# A helical minibinder on the loops of a leucine-rich repeat protein

The surface covered by this binder was made almost entirely of loops, presenting aromatic rings and prolines interspersed with charged side chains. It belonged to a disease resistance R13L4/SHOC-2-like LRR domain-containing protein from Hymenobacter, and the sequence used may be just one domain of it.

Target sequence: MSFQDPYFHYQRWLPFRHWFGPKQWTSLPQALKYAGRVRKLALALTDDLAPHAADFARLTRLRYLDLQGWSGPPLTGQPSFALPDTMGNLTELRELLMLNLALSEVPPWLPNLTQLCYLMIRGTDITELPTDFGRLQRLELLRIENCVFPLRTLPSSFRELTTLRRLSFADTYVRHLPIDHLPPGLTHLQLSWSSQLAGVDFDALHQRFPRLQLQINGVK

The binder, a 68-residue miniprotein, met this surface with two helices.

Starting binder sequence: MTEEDRKKDREYYERKSKKLRKELREEFEKRFKPYEDRFDPEVIRRFIDETVDRIMEAAEKRFEEKER

Structure prediction before any mutation:
């Protein structure tokens, strides 16, 4: 609830389109019959997407992509999901959700998706973010939640995310949260109560962001 | 990386891995639900246990590599 952000409702910021908003497709073969007109795709994944690399290259107008895994690796042989490089060509993408995927790294093509406004990475095996993450110049909401491994730190390019307002690390341990790397326009920060909060300099946080709405979830 | 940092990382991972193991078992149980009358329940249970163990063993190896 606390991070059900109004920016997540793209179809509602266009009132005329609210009544006739784009169809959300849940079948890749069916979506491909209408490739150039597909705006929203939500897939439940049990296997790797590498065999579908060419298919994603055809979805050039995609604006919303939700990839829901099953928390484990692909059923067919690979130790982690591979998200094909052609997904970096989805340059109109505004919302990307990668949930419950055994994903060992943030895909290196992800910072190329410069139209992204909303990014959620939840339930994955990542330990760091790409050093050029600051290229996401339209990003307004970032949720990196329920990670299996501790997140080591934030890249210095995070301070370049001038549009980012809401940042969540719910159920995620961030070993080093460098306050001077945080985006200058940040208004909401979510962390989790745990022994892992020792890496957070709360005095520096308050000094830099005196009006920040800080939420700390969980039990002490 | 200090020894205290390793202890905190290990405590965090142990909590998350327990949650992950539960989620994996639940997902496999859902996948086999439509087939419960076609297979010996003990065979299904053993397959699930062994598969979850293999996945968790791989995750533990990745965690240990990151501790180094």
């Amino acid at each position: 609830m606390s991070f059900q952000d109004p920016y997540f409702h793209y179809q509602r910021w266009l009132p005329f389109r609210h009544w006739f908003g784009p169809k959300q497709w849940t079948s890749l073969p069916q979506a491909l019959k209408y490739a150039g007109r597909v705006r929203k795709l939500a897939l439940a994944l049990t296997d790797d997407l590498a065999p579908h690399a060419a298919d994603f290259a055809r979805l050039t107008r995609l604006r919303y992509l939700d990839l829901q895994g099953w928390s484990g690796p692909p059923l067919t042989g690979q130790p982690s999901f591979a998200l094909p490089d052609t997904m970096g060509n989805l340059t109109e993408l505004r919302e990307l959700l990668m949930l419950n995927l055994a994903l060992s790294e943030v895909p290196p093509w992800l910072p190329n998706l410069t139209q992204l406004c909303y990014l959620m990475i939840r339930g994955t095996d990542i330990t760091e973010l790409p050093t050029d993450f600051g290229r996401l110049q339209r990003l307004e909401l970032l949720r990196i939640e329920n990670c299996v491994f501790p997140l080591r730190t934030l890249p210095s390019s995070f301070r370049e995310l001038t549009t980012l307002r809401r940042l969540s690390f719910a159920d995620t341990y961030v070993r080093h949260l460098p306050i001077d790397h945080l985006p200058p326009g940040l208004t909401h920060l979510q962390l989790s109560w745990s022994s892992q909060l020792a890496g957070v300099d709360f005095d520096a946080l308050h000094q830099r962001f005196p009006r920040l709405q800080l939420q700390i979830n969980g039990v002490k | 990386m200090t020894e205290e940092d390793r202890k905190k990382d290990r405590e965090y991972y142990e909590r998350k891995s327990k949650k992950l193991r539960k989620e994996l078992r639940e997902e496999f149980e859902k996948r086999f639900k439509p087939y419960e009358d076609r297979f010996d329940p003990e065979v299904i249970r053993r397959f699930i246990d062994e598969t979850v163990d293999r996945i968790m063993e791989a995750a533990e190896k990745r965690f240990e590599e990151k501790e180094r």

All structures and effects described here were computed, and none was tested by experiment. Each variant was made from the running best, initially the starting design, and compared with it.

## The first helix and the middle of the second

Following L24M, predicted affinity for the target decreased, and the starting design stayed the running best. Leu24, in the binder's first helix, had packed against target Trp70 and Ser71, whereas the methionine variant could not be placed reliably. Methionine is also hydrophobic, so the branched, less flexible shape of leucine may have mattered.

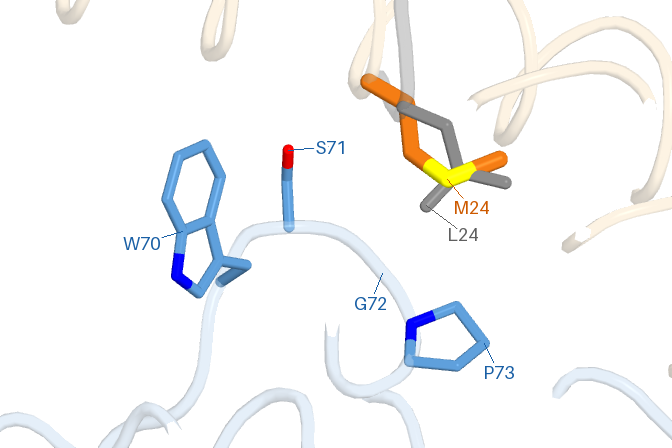
The L24M site beside target Trp70 and Ser71, with the old side chain gray, the new one orange and target residues blue. Only one of the repeated predictions is pictured each time, with dashes for its possible hydrogen bonds; the text counts only contacts that most of the models share.

Swapped in together, R62K and E67Q left predicted binding about the same and were not retained. In the binder's second helix, Arg62 had formed a salt bridge with target Asp125 and rested on Phe149. Lysine preserved both, adding a hydrogen bond to target Ser104 and contact with Gly77, which suggested that either cation could serve. Binder position 67, in the tail, made no lasting contact as glutamate or glutamine.

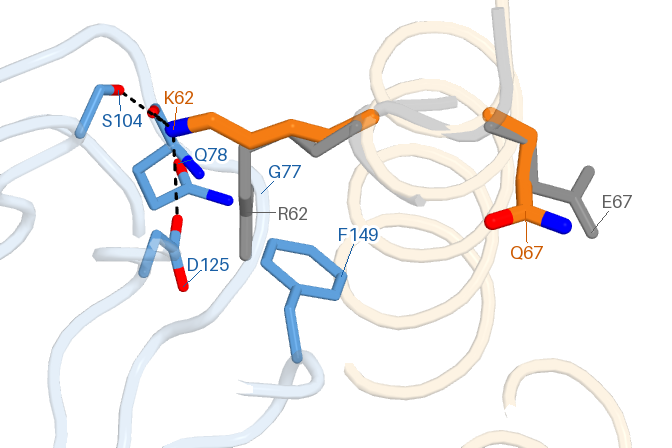
R62K and E67Q, with the old binder laid onto the new pose, and target Ser104, Asp125 and Phe149.

## The target loops around Phe149 and Tyr173

The predicted outcome of Y12I was a loss of binding, and the mutation was dropped. Tyr12, in the binder's first helix, had hydrogen-bonded to the backbone of target Cys147 and Asp171 while packing against Phe149, Pro150 and Tyr173. Isoleucine has neither a ring nor a hydroxyl, which may explain why no dependable binding mode emerged.

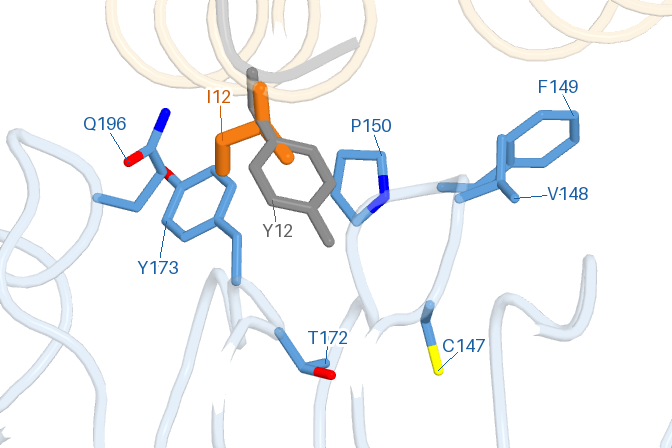
Y12I laid onto the earlier design's pose, among target Cys147, Phe149, Pro150 and Tyr173.

With Y12H and R31A introduced, predicted affinity fell, and the pair was discarded. The model could not settle on a complex. Histidine offers a polar ring but lacks tyrosine's reach, while binder Arg31 had only grazed target Thr46 and Trp70. Position 12 was the likelier cause, although the two mutations were not separated.

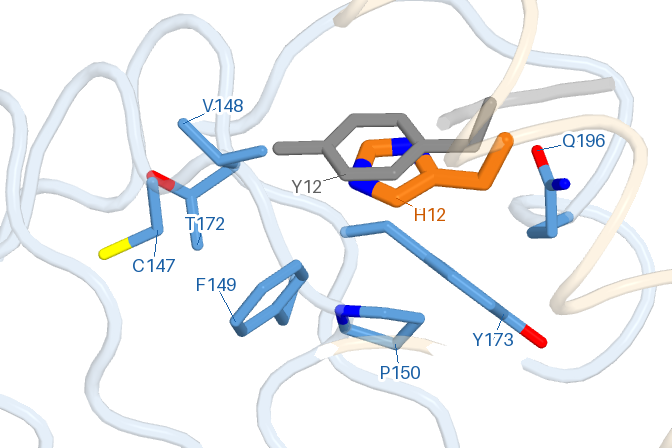
The Y12H site with target Cys147, Phe149, Pro150 and Tyr173.

The R15V variant was predicted to bind better and became the running best. Arg15, in the binder's first helix, had found no stable partner. Valine packed against target Trp193, and binder Tyr12 gained contact with the same ring. A compact hydrophobic group apparently suited the indole better than a long, charged one.

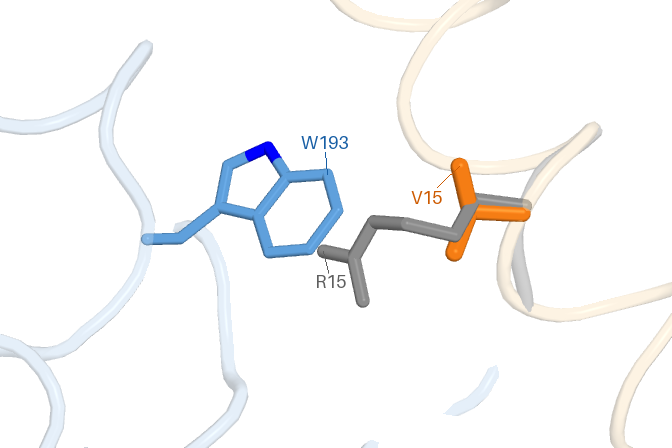
R15V beside target Trp193.

The variant carrying K8L was computed to bind more weakly than the running best and was set aside. Lys8, earlier in that helix, had lain against target Tyr173, but with leucine the binder's position became uncertain. Lysine can lay its methylene groups on a ring while keeping its charge in water, an arrangement that leucine may have been unable to replace.

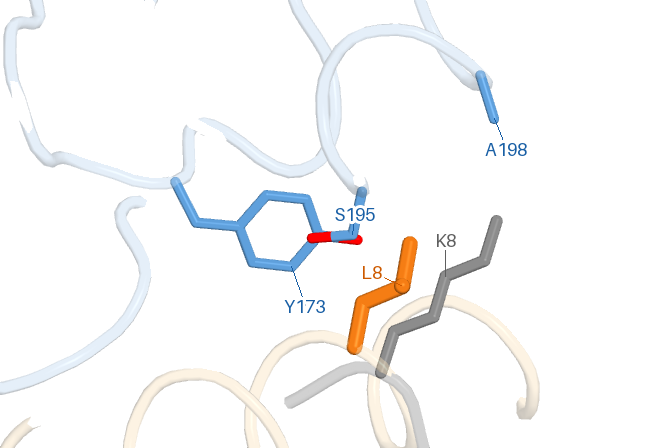
K8L laid onto the earlier design's pose, near target Tyr173 and Ser195.

After F63L and E67V, predicted affinity decreased sharply, and neither mutation was kept. Phe63, in the binder's second helix, had packed on target Phe149, while binder Glu67 had no consistent partner. The variant had no trustworthy placement. Losing the contact between two aromatic rings was a plausible cause, though the valine could have contributed.

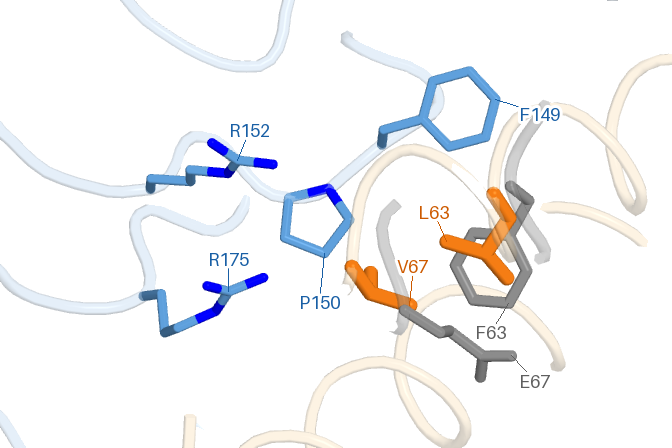
F63L and E67V with target Phe149, Pro150 and Arg152.

## The edge at target Arg175

Placed in the running best, D9W severely impaired modelled binding and was rejected. Asp9, in the binder's first helix, had touched target Pro150 and formed a salt bridge with Arg175. Tryptophan removed the negative charge and added considerable bulk, either of which might explain the lack of a well-defined complex.

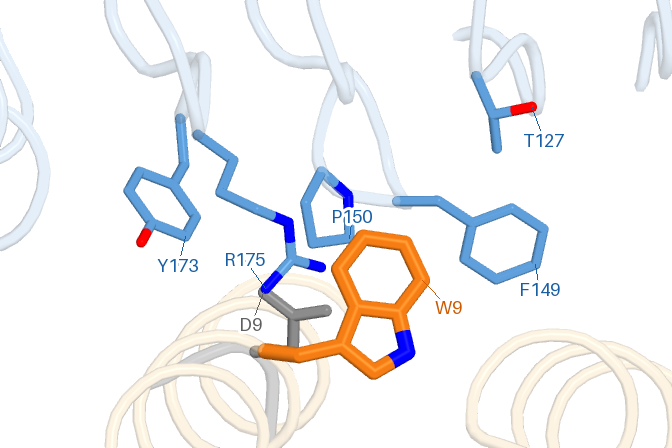
D9W laid onto the earlier design's pose, beside target Pro150 and Arg175.

For M1L, the computed outcome was improved binding, and it joined R15V in the running best. In the preceding model, the binder's N-terminal methionine had only brushed target Arg152 and Arg175. Leucine packed against Arg175, whose long side chain offers nonpolar surface as well as charge. Farther away, binder Leu20 made contact with target Val148, so a small change in seating may also have helped.

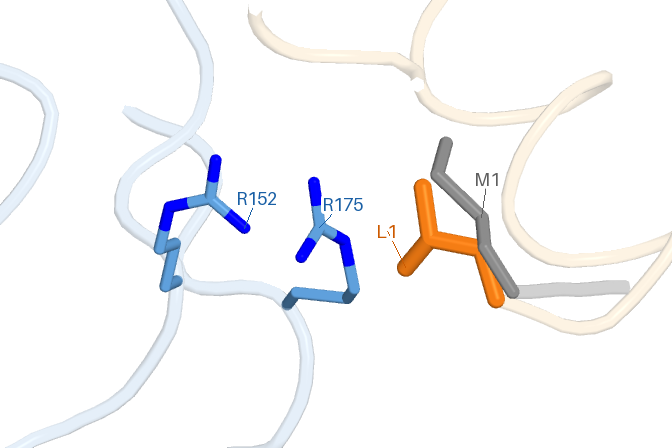
M1L with target Arg152 and Arg175.

## The target's Trp70 and Tyr173 flanks

With F28Y in place, predicted affinity fell, so phenylalanine stayed. Either ring, late in the binder's first helix, packed against target Trp70. Binder Arg62 gained a hydrogen bond to the backbone of target Asp125, but binder Tyr12 and Val15 both lost contact with target Trp193. The added hydroxyl may have shifted the helix at the expense of that distant patch.

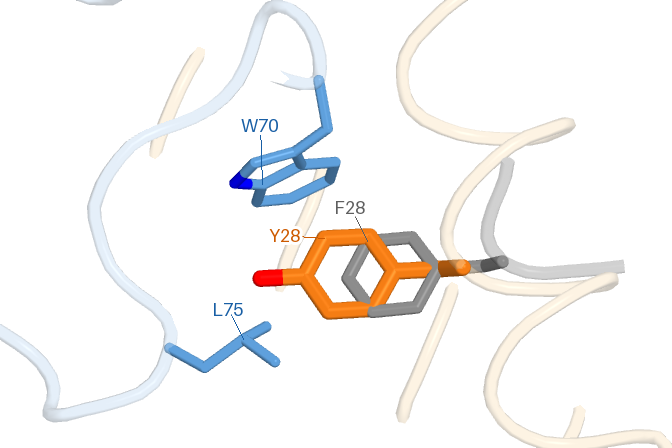
F28Y beside target Trp70 and Leu75.

The K8L variant, now made on the background containing M1L, was predicted to bind far worse and was not adopted. Binder Lys8 had again rested on target Tyr173, and leucine again left the complex unresolved. Seen on two backgrounds, the loss suggested that hydrophobicity alone was insufficient beside this ring.

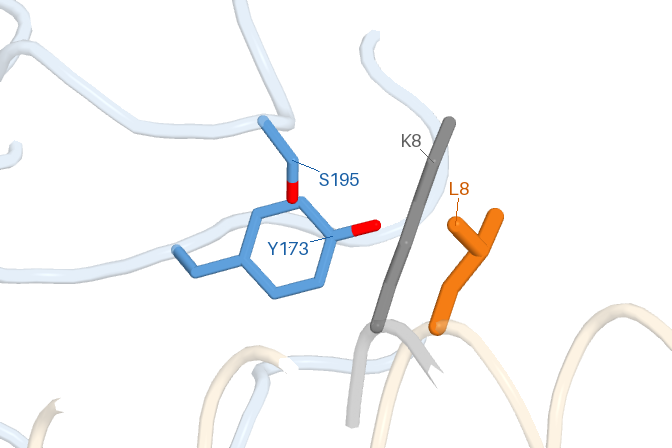
K8L near target Tyr173 and Ser195.

The binder bearing E27Q was modelled as binding about as strongly as the running best, which was unchanged. Glutamate and glutamine at this first-helix position both packed on target Trp70, implying that the charge mattered little. The contact between binder Leu20 and target Val148 disappeared without evident cost.

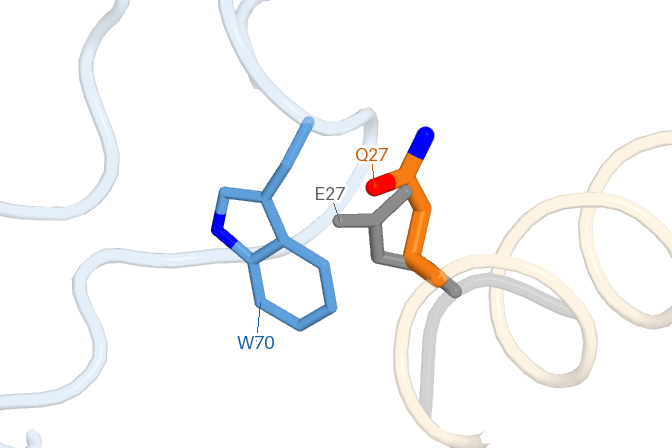
E27Q against target Trp70.

## The target surface around Pro150

Following E67F, predicted affinity increased, and the mutation was carried forward. Where glutamate in the binder's tail had been unengaged, phenylalanine packed against target Thr127, Phe149, Pro150 and Arg152. The broad ring probably covered nonpolar surface that had been left open. This apparently outweighed the changes at binder Lys66, which left target Thr127 and lay near the like charge of Arg152.

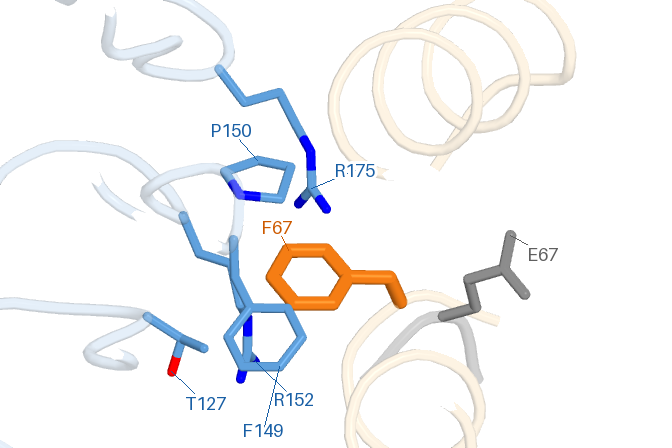
E67F with target Thr127, Phe149, Pro150 and Arg152.

Swapped into the running best, D9G greatly impaired predicted binding and was abandoned. Glycine could not reproduce the contacts of binder Asp9 with target Pro150 and Arg175, and no convincing pose was found. Since both a very large and a very small replacement had fared badly, the lost salt bridge was the simplest shared explanation, though glycine can also destabilize a helix.

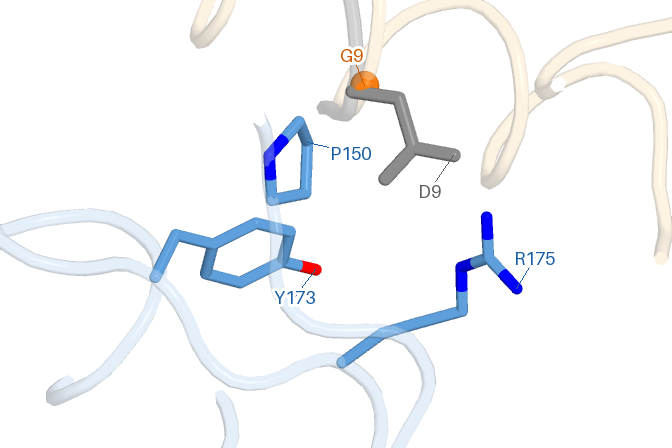
D9G laid onto the earlier design's pose, near target Pro150 and Arg175.

## The target's Asp125 and Asp171

The joint outcome of E23A and A59K was an improvement in predicted binding, and both entered the running best. Alanine in the binder's first helix gave up the hydrogen bond from Glu23 to target Ser71. In the second helix, Ala59 had scarcely reached target Phe149, whereas lysine formed a salt bridge with Asp125. Elsewhere, binder Asp5 lost its contact with target Arg175, and binder Lys19 its hydrogen bond to target Asn146. The new charge pair was an attractive explanation, but neither mutation was tested alone.

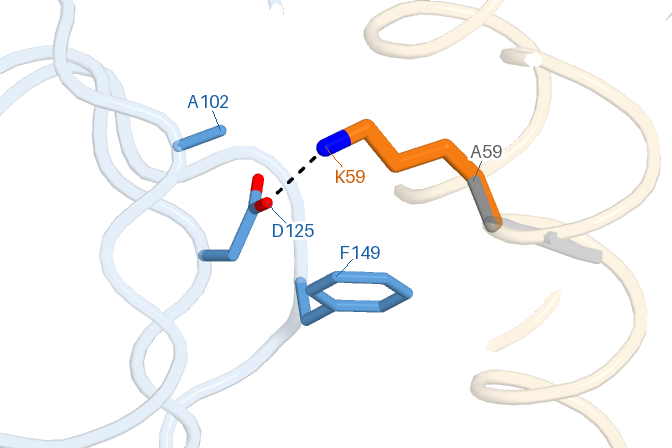
The A59K site with target Asp125 and Phe149.

With K19R introduced, predicted affinity held roughly steady, and lysine was retained. Lys19, in the binder's first helix, no longer had a regular partner, while arginine formed a salt bridge with target Asp171. The added contact did not explain the unchanged outcome, although exposed ion pairs often gain little over hydration.

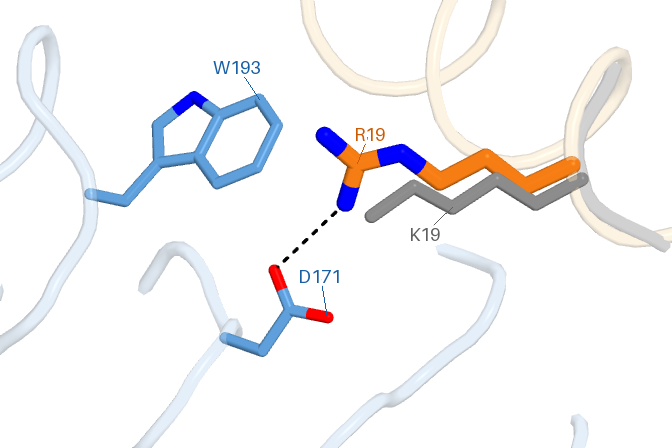
K19R with target Asp171 and Trp193.

The K16Q variant was predicted to bind about equally well and was not taken forward. Binder Lys16, in the same helix, had hydrogen-bonded to target Asn146 and the backbone of Asp171, and packed on Val148. Glutamine kept the latter two contacts and exchanged Asn146 for the backbone of Cys147, while binder Lys19 paired with target Asp171. A neutral hydrogen-bond donor therefore seemed adequate.

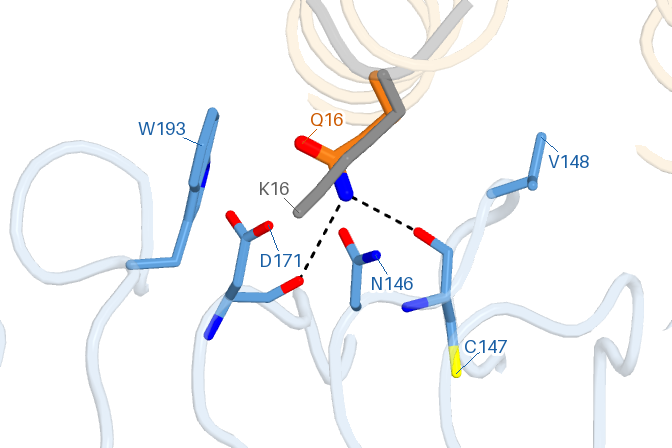
K16Q among target Asn146, Cys147, Val148 and Asp171.

## What the surface favored

The best design overall combined M1L, R15V, E23A, A59K and E67F. Its modelled interface was well defined, and its predicted binding was far better than that of the starting design.

Final binder sequence: LTEEDRKKDREYYEVKSKKLRKALREEFEKRFKPYEDRFDPEVIRRFIDETVDRIMEAKEKRFEEKFR

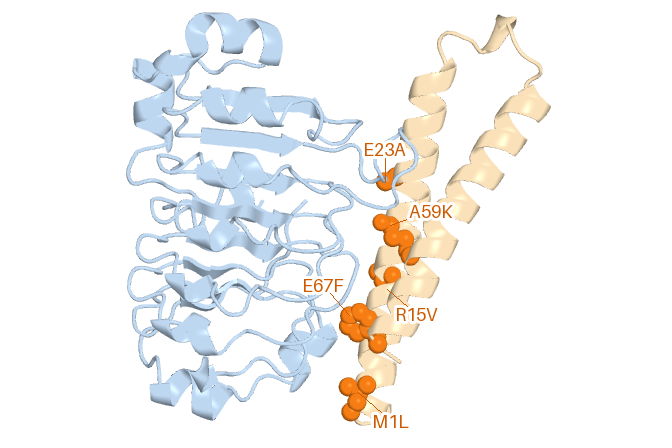
The whole final complex, with the target pale blue, the binder pale orange and side chains that differ from the start as orange spheres.

The predictions favored a core built around binder Tyr12, its ring packed among the target loops and its hydroxyl able to reach their backbone. They also favored an acidic residue at binder position 9 facing target Arg175, lysine at position 8 along target Tyr173, and Leu24 and Phe28 against target Trp70. Binder Phe63 on target Phe149 appeared worth keeping, though it was changed only as part of a pair.

Around this core, the models preferred hydrophobic side chains at underused binder positions: leucine at 1 against target Arg175, valine at 15 against target Trp193, and phenylalanine at 67 over target Phe149 and Pro150. Positive charges at binder positions 59 and 62 suited target Asp125, with Lys59 supported only alongside Ala23. Conservative polar exchanges at binder positions 16, 19, 27 and 62 made little difference.

The predictions argued against removing the charge at binder position 8 or 9, shortening Tyr12, or assuming that similar residues were interchangeable at positions 24 and 28.